# Building a Minibinder for the Helical Face of a UPF0122 Protein

The target is the UPF0122 protein SAMN05421799_109149 from Alicyclobacillus, and the site in question is almost entirely helical. Its surface poses a mixed chemical problem. Leucines, methionines, phenylalanine and tryptophans offer a broad greasy area, which rewards side chains that bury well. Among them sit charged groups, including Glu86, Glu99, Arg92 and Arg111, which call for partners of opposite charge. A binder has to satisfy both demands without forcing its own helices out of place.

The binder here is a 68-residue minibinder that meets the target with two helices and its last residue, Leu68. Everything said below about structure and binding is computed, not measured in a laboratory.

Target sequence: MTVFENPDSMRDVTRVGDLYAFYEPLLTERQRQIVELYHFEDMSLGEIAEVLSISRQAVHDQLRRVEEQLESYEAALHLRELAQAERKAWERMVEAWSEAARHVPEEVRRRMDDAMRAMADTVAILLGGDADVRKPVE

Starting binder sequence: SAIEKFIKLVEPFVERRSGAVERAEPVLKAVREETGDEEAASYLAGAVKSFKSKVAIGEDVVETLSAL

A model of the two together, with the target as the first chain:
Amino acid sequence: MTVFENPDSMRDVTRVGDLYAFYEPLLTERQRQIVELYHFEDMSLGEIAEVLSISRQAVHDQLRRVEEQLESYEAALHLRELAQAERKAWERMVEAWSEAARHVPEEVRRRMDDAMRAMADTVAILLGGDADVRKPVE
Amino acid sequence: SAIEKFIKLVEPFVERRSGAVERAEPVLKAVREETGDEEAASYLAGAVKSFKSKVAIGEDVVETLSAL
């Protein structure tokens, strides 16, 4: 039957995907391959072992190690945490700006609109680093 | 005022990015010295540059609106 009926399992998959979006450039090519095969292609440990010509235990150990390394980068850099905090703050900033904008001269309003647009691009980058990984979870 | 309320929301935005720079710079140094991985270092350096740019934008917003 489906693994997707376990809510905790679905959260774990989403978290690894989020961390991968931020930290994939810091991983080795093999580490990226293992994450992609298991977490994005949904291959079993046995299937990955066959593709890579290594034992199932070696696949398991490499998966555990790369997931630990992703968490280590997050513990040092906090990029996922920052992006999560920014999303909440961004919504409040947009709402507050829509009210404040009514009280500023038009020339100032246009400059601040441009600043908000520039900050929005940064928030989008922080949320994923790679647009593919930022797809909504269903 | 509505303007003052907005300014008070921009200030934490600046602070969070300044904090991100402070955390990322030692990691960038470590990546360069311990691994020599130029792609990883380039990624982290780009992130630091982006965070610094957004600090500057937020500071300009606060300064401009405070002058009204």

Each step makes two replacements in the template, which is the best design so far. The template changes only when a step improves on it.

## The middle of the first helix

The first step puts proline in place of Phe13 and isoleucine in place of Leu65. The result is expected to be a far weaker binder, and the template stays as it is. In the template, the binder's Phe13 packs against the target's Glu86, Met93 and Met119, while Leu65, on the second helix, packs on Met112. With both replacements, the prediction no longer settles on a reliable placement. Proline commonly disrupts a helix interior, so it is the likelier culprit, though the pair was not separated.

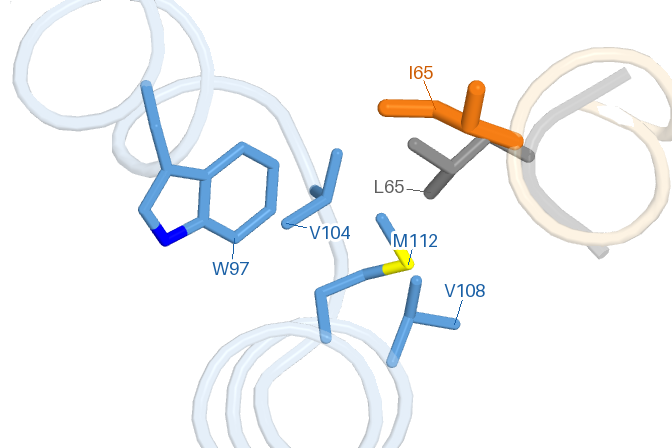
Isoleucine (orange) in place of the binder's Leu65 (gray), with the target's Trp97, Val104, Val108 and Met112 in blue. Dashes in these pictures mark polar contacts in a single prediction; some don't hold up in repeat predictions, and the text doesn't count them.

The next step puts serine in place of Phe13 and lysine in place of Glu22. This pair is expected to enhance affinity, and it becomes the new template. Ser13 gives up the phenylalanine's greasy contacts and hydrogen-bonds to the target's Glu86. Position 22 has no steady target contact before or after. Elsewhere, the binder's Arg16 now also packs on Ala85, and Thr64 hydrogen-bonds to Arg111. A small polar residue plausibly suits acidic Glu86 better than a large aromatic one, but the gain belongs to the pair.

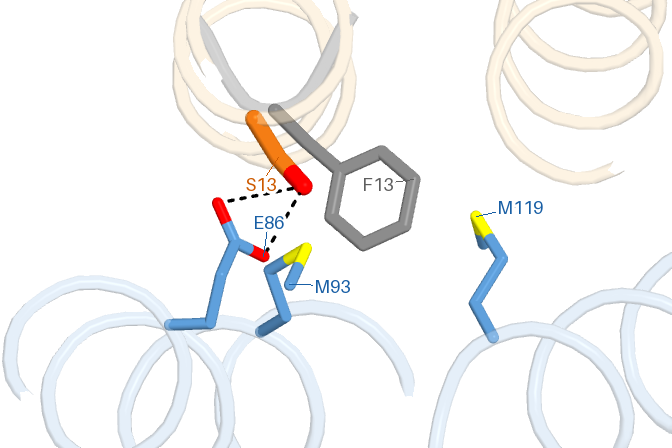
Serine in place of the binder's Phe13, near the target's Glu86, Met93 and Met119.

Now arginine takes the place of Val10 and lysine the place of Ser13. By the score this design is far inferior, so the template is kept. Val10 makes only slight contact with the target's Met93, and Ser13 bonds to Glu86. In the new model the whole binder adopts a different pose: Arg10's side chain hydrogen-bonds to the backbone of Phe22, and Lys13 lies against Ile125. Two added positive charges may fit poorly on a largely greasy surface.

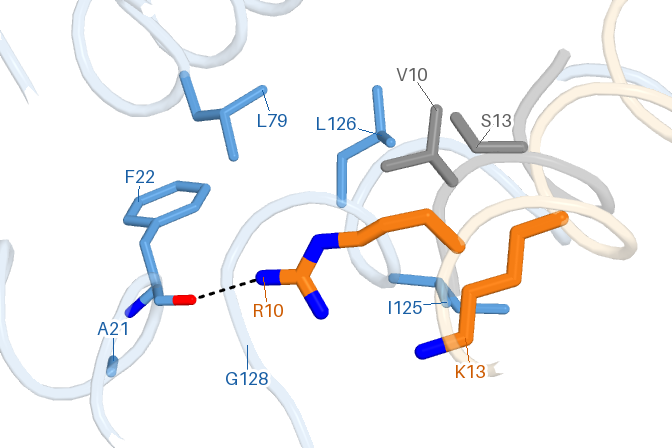
Arginine in place of Val10 and lysine in place of Ser13, with the old binder laid onto the new pose, near the target's Phe22, Leu79, Ile125 and Leu126.

## Around Leu77, Phe22 and Leu26

Glutamate in place of Arg23 and glycine in place of Ala40 come next. Together they are expected to reduce affinity, and the template stands. Arg23, on the first helix, hydrogen-bonds through its side chain to the backbone of the target's Leu77 and packs on Leu77 and His78. Glu23 only grazes Ala76 and Leu77. On the second helix, Ala40 packs on Leu26, a contact that glycine reduces to a light touch. Lys54 also loses its hydrogen bond to the backbone of Ala118. Both replacements weaken local contacts, which probably explains the drop, but their shares are unknown.

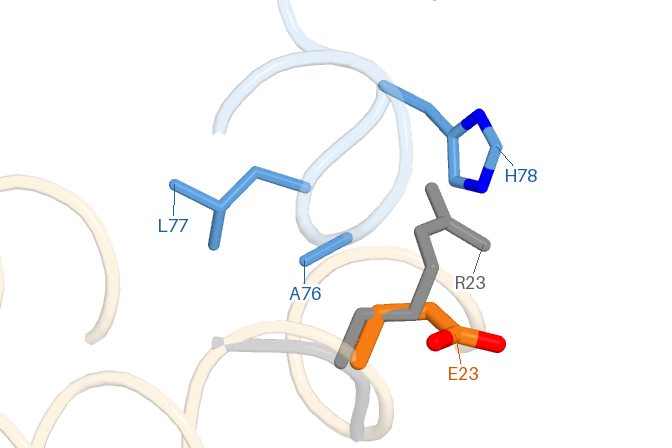
Glutamate in place of the binder's Arg23, near the target's Ala76, Leu77 and His78.

The following step puts leucine in place of Ala40 and methionine in place of Tyr43. It is expected to yield a much weaker binder, and the template is retained. Tyr43 hydrogen-bonds through its side chain to the backbone of the target's Phe22 and packs on Pro25, Leu26 and Leu127. Met43 has only faint contact with Pro25 and Leu127. Leu40, meanwhile, packs on Pro25 instead of Leu26. Methionine has no hydroxyl to replace tyrosine's hydrogen bond, a likely part of the loss.

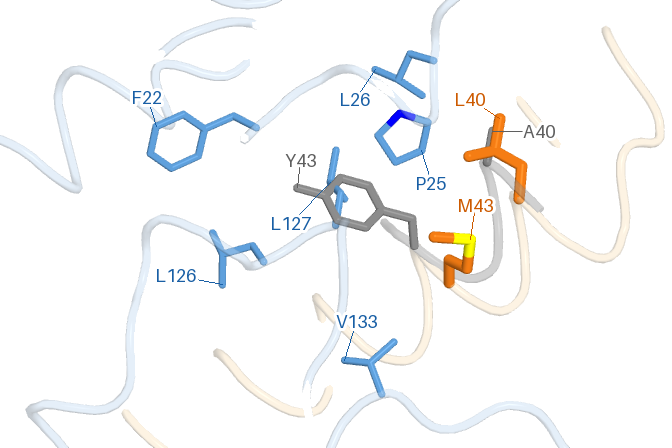
Methionine in place of Tyr43 and leucine in place of Ala40, near the target's Phe22, Pro25, Leu26 and Leu126.

Phenylalanine in place of Leu9 and tryptophan in place of Leu44 are tried together. The score places this design far below the template, which remains. Both newcomers actually touch more of the target: Phe9 adds Ala96 to Arg92 and Met93, and Trp44 packs on Tyr23, Leu26 and Leu79 where Leu44 reached only Leu26. Yet Ala40 and Tyr43 both lose Leu26, and Tyr43 loses its hydrogen bond to Phe22's backbone. The added bulk may push neighboring residues out of their places.

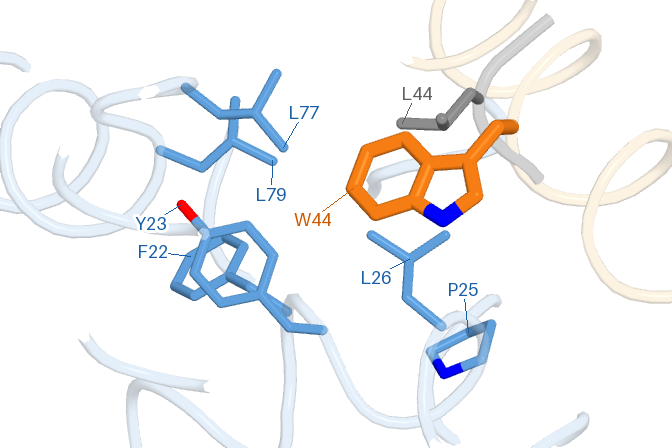
Tryptophan in place of the binder's Leu44, near the target's Phe22, Tyr23, Leu26 and Leu79.

## The charged patch at Glu86

This step puts phenylalanine in place of Arg16 and methionine in place of Arg17. The double replacement is expected to reduce affinity, so the template holds. Both arginines form salt bridges with the target's Glu86. Phe16 keeps the packing on Leu82 and Ala85, and Met17 packs on Leu82 and Glu86, but neither can pair with the glutamate's charge. The binder's Lys54 swings its contacts from Ala118 to a salt bridge with Glu86, which apparently does not make up for the two lost ones.

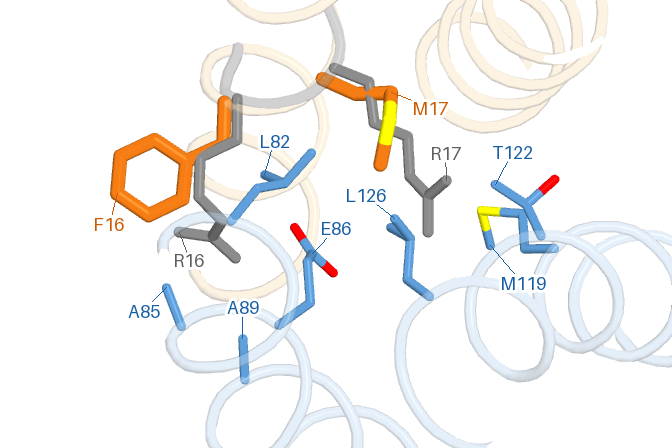
Methionine in place of Arg17 and phenylalanine in place of Arg16, near the target's Leu82, Ala85 and Glu86.

## Back to Leu77 and His78

Next, phenylalanine replaces Arg23 and leucine replaces Ala47. This design is about level with the template by the score, so it is not carried forward. Phe23 still packs on the target's His78 but loses Leu77 and the hydrogen bond to its backbone. Leu47, where alanine had no steady contact, packs on Leu79, and Leu44 gains Leu77. Lys54 loses its hydrogen bond to Ala118's backbone. The new greasy contacts may offset the lost polar ones.

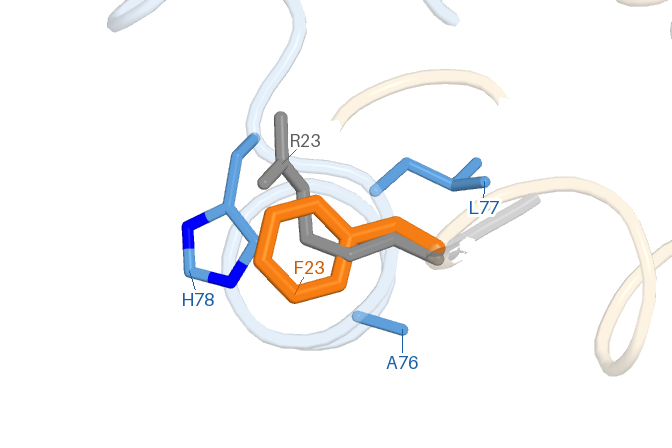
Phenylalanine in place of the binder's Arg23, near the target's Ala76, Leu77 and His78.

Leucine in place of Ile3 and isoleucine in place of Arg23 form the next pair. They are expected to produce a far weaker binder, and the template is unchanged. Leu3 keeps its packing on the target's Val104 but loses His103. Ile23 still packs on Leu77, without the hydrogen bond or the contact with His78. Ala40 also loses Leu26. These losses point in the right direction, but they do not fully explain so large a drop.

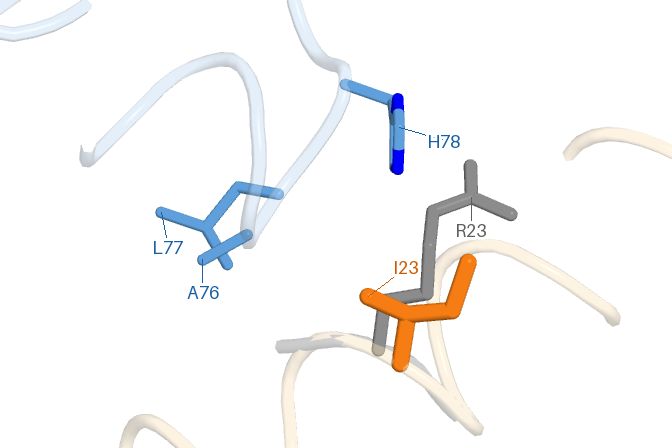
Isoleucine in place of the binder's Arg23, near the target's Ala76, Leu77 and His78.

The same two positions then receive arginine in place of Ile3 and glutamate in place of Arg23. Again the design is far inferior by the score, and the template survives. Ile3 packs on the target's His103 and Val104, and Arg23 serves Leu77 and His78 as before. With both replaced, the model offers no trustworthy arrangement of the complex, so there are no new contacts to compare. Arginine's charge is a plausible misfit where isoleucine packed on Val104.

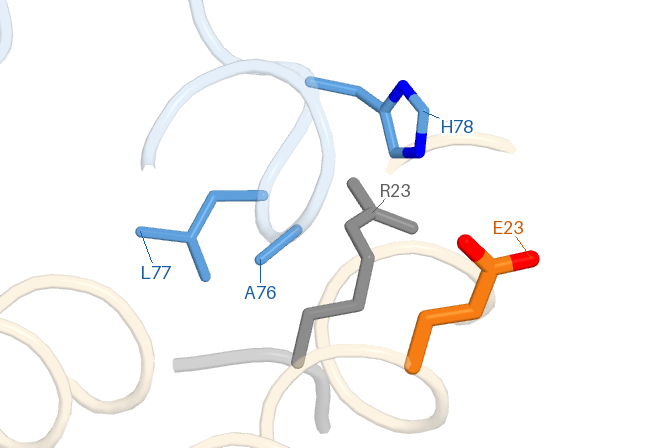
Glutamate in place of the binder's Arg23, near the target's Ala76, Leu77 and His78.

Glycine in place of Arg23 now joins serine in place of Asp60. The pair is expected to reduce affinity and is set aside. Gly23 has only marginal contact with the target's Ala76 and Leu77. On the second helix, Asp60 forms a salt bridge with Arg111, whereas Ser60 makes no steady contact. Thr64 loses its hydrogen bond to Arg111, and Lys54 its bond to Ala118's backbone. Glycine lacks a side chain and serine lacks a charge, so both sites probably lose useful interactions.

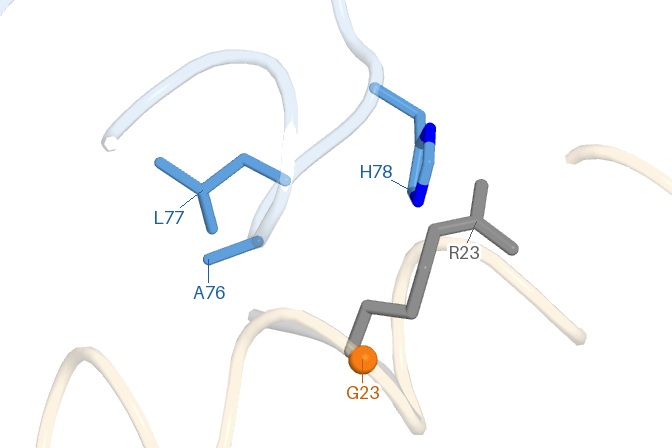
Glycine in place of the binder's Arg23, near the target's Ala76, Leu77 and His78.

## Glu86, the first helix's start and Met119

Isoleucine in place of Arg16 is paired with proline in place of Lys54. The outcome is a much weaker expected binder, and the template stays. Arg16 packs on the target's Leu82 and Ala85 and pairs with Glu86; Lys54 packs on Ala118 and Met119 and hydrogen-bonds to Ala118's backbone. After the change, no dependable binding pose emerges. Proline within the second helix is a likely source of trouble, though losing Arg16's charge may also matter.

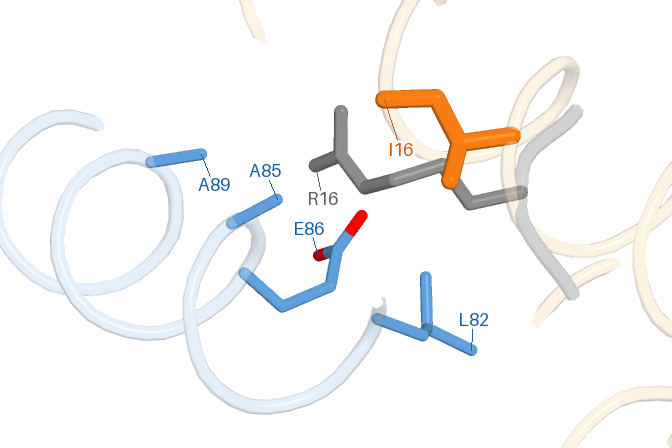
Isoleucine in place of the binder's Arg16, near the target's Leu82, Ala85, Glu86 and Ala89.

Tyrosine in place of Ala2 and leucine in place of Arg23 follow. This combination is far inferior by the score and is not kept. Tyr2 packs on the target's Glu99 and Ala100, as alanine did, and adds His103. But Ile3 loses His103, Leu23 merely skims Ala76, Leu77 and His78, and Lys54 loses its contacts with Ala118. Leucine cannot replace Arg23's side-chain hydrogen bond, which may contribute to the loss.

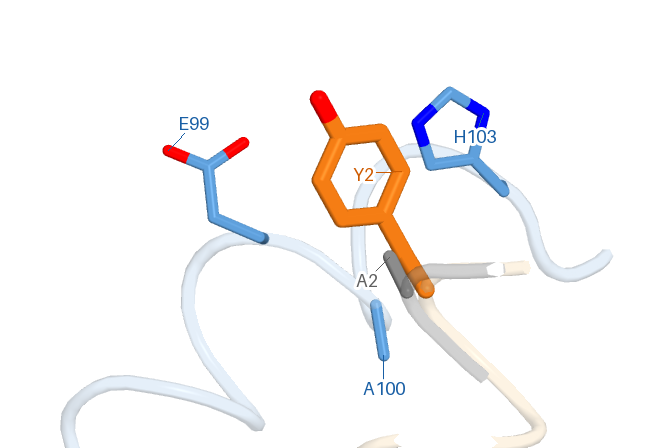
Tyrosine in place of the binder's Ala2, near the target's Glu99, Ala100 and His103.

The next pair is proline in place of Ala2 and phenylalanine in place of Lys54. It is expected to be a stronger binder and becomes the new template. Pro2 keeps the contacts with the target's Glu99 and Ala100 and adds His103. Phe54 gives up Lys54's contacts with Ala118, keeps Met119 and gains Val123, while Ile57 now also packs on Ala118. A greasy aromatic ring plausibly suits Met119 and Val123 better than a charged lysine, but the two replacements are not separated.

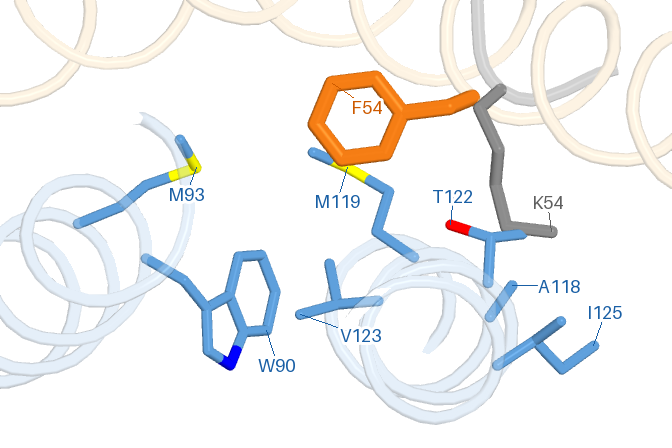
Phenylalanine in place of the binder's Lys54, near the target's Met93, Ala118, Met119 and Val123.

On this template, lysine takes the place of Arg17 and leucine the place of Gly58. The result is expected to bind far more weakly, so the template is retained. Lys17 keeps the salt bridge with the target's Glu86 but not the packing. Leu58 packs on Met119, which glycine only brushed, and Phe54 adds Thr122. In exchange, Ile57 loses Ala118 and Met119, and Leu68 loses Val108. Leucine's extra size may crowd out Ile57.

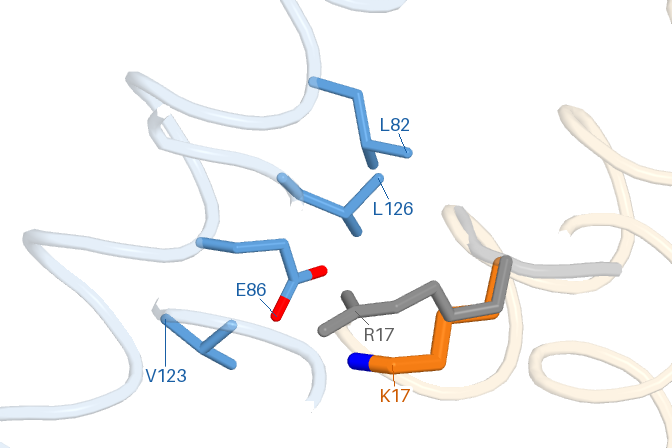
Lysine in place of the binder's Arg17, near the target's Leu82, Glu86, Val123 and Leu126.

## Met112 and Arg111

Valine in place of Thr64 and glutamate in place of Leu65 are tested next. The score is essentially unchanged, and the template remains. Val64 still packs on the target's Met112 but loses the hydrogen bond to Arg111. Glu65 has no steady contact, where Leu65 packed on Met112. Asp60's salt bridge with Arg111 disappears, as does Ile3's packing on His103 and Val104. So many losses would suggest a weaker design; the contacts do not explain why the score holds.

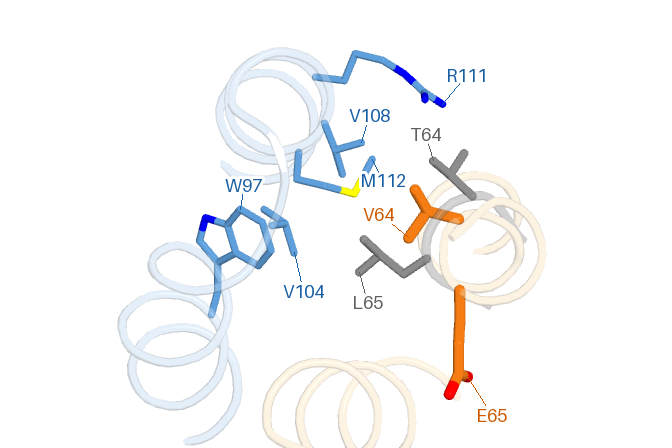
Valine in place of Thr64 and glutamate in place of Leu65, near the target's Val104, Arg111 and Met112.

Finally, glutamate replaces Asp60 and methionine replaces Leu65. This design is also roughly equal to the template, which is kept. Glu60 preserves the salt bridge with the target's Arg111, as its matching charge allows. Met65 packs on Trp97 and Val104 as well as Met112, and Arg17 gains Leu82. Against that, Ile3 loses His103, Phe51 loses Leu126 and Leu68 loses Pro105. The gains and losses may roughly cancel.

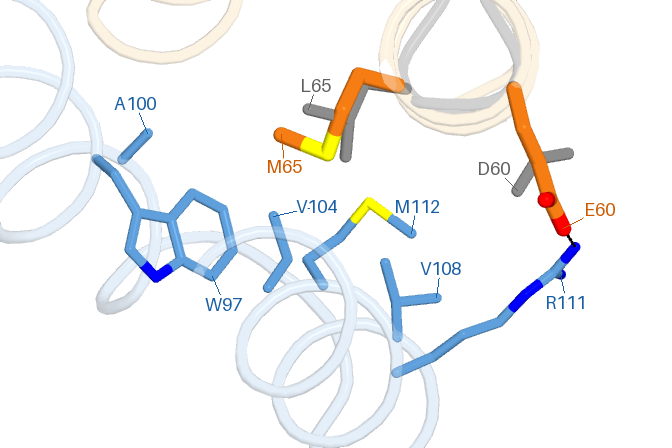
Methionine in place of Leu65 and glutamate in place of Asp60, near the target's Trp97, Val104, Arg111 and Met112.

## The best design and what this target wants

The overall best is the design with Pro2 and Phe54 added to Ser13 and Lys22. It is expected to be a stronger binder than the starting design, with a confidently predicted interface.

Final binder sequence: SPIEKFIKLVEPSVERRSGAVKRAEPVLKAVREETGDEEAASYLAGAVKSFKSFVAIGEDVVETLSAL

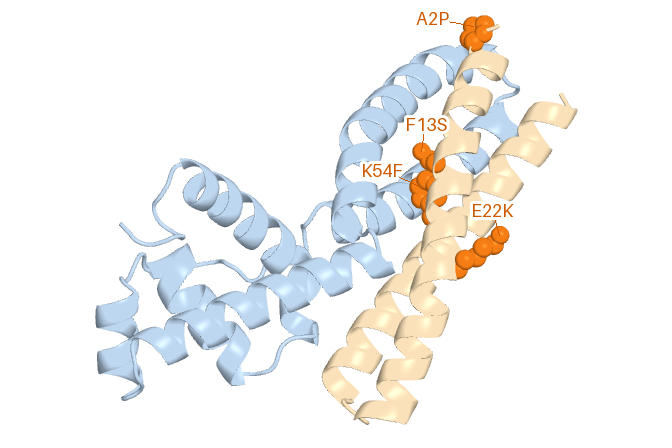
The whole final complex, with the target in pale blue, the binder in pale orange and the side chains that differ from the start as orange spheres.

The predictions favor a binder that keeps polar anchors among its greasy contacts. At position 23, arginine reaches the backbone of the target's Leu77. Glutamate, phenylalanine, isoleucine, glycine and leucine all lack that bond in the models, and none gives a better design, although phenylalanine alongside Leu47 draws level. Arginines at 16 and 17 suit Glu86, and tyrosine at 43 suits the backbone of Phe22. Every replacement at these three positions sits in a weaker design, always with a partner that may share the blame.

Position 13 seems to favor a small polar serine facing Glu86, and position 54 a greasy aromatic facing Met119 and Val123. Proline at 2 belongs to the best design, but its own contribution is unknown. Ile3 offers greasy packing near Val104, and neither leucine nor arginine there came with an improvement. An acid at 60 can pair with Arg111, though one design lost that bridge without losing score. Position 65 looks tolerant, since glutamate and methionine both appear in designs level with the template.

What to avoid follows with similar caution. Proline at 13 or 54, inside the helices, accompanies a failed pose each time. Extra bulk at 9, 40, 44 or 58 appears only in much weaker designs, even where it adds contacts. For this target, the predictions favor matching charge and keeping neighboring contacts intact over simply filling space.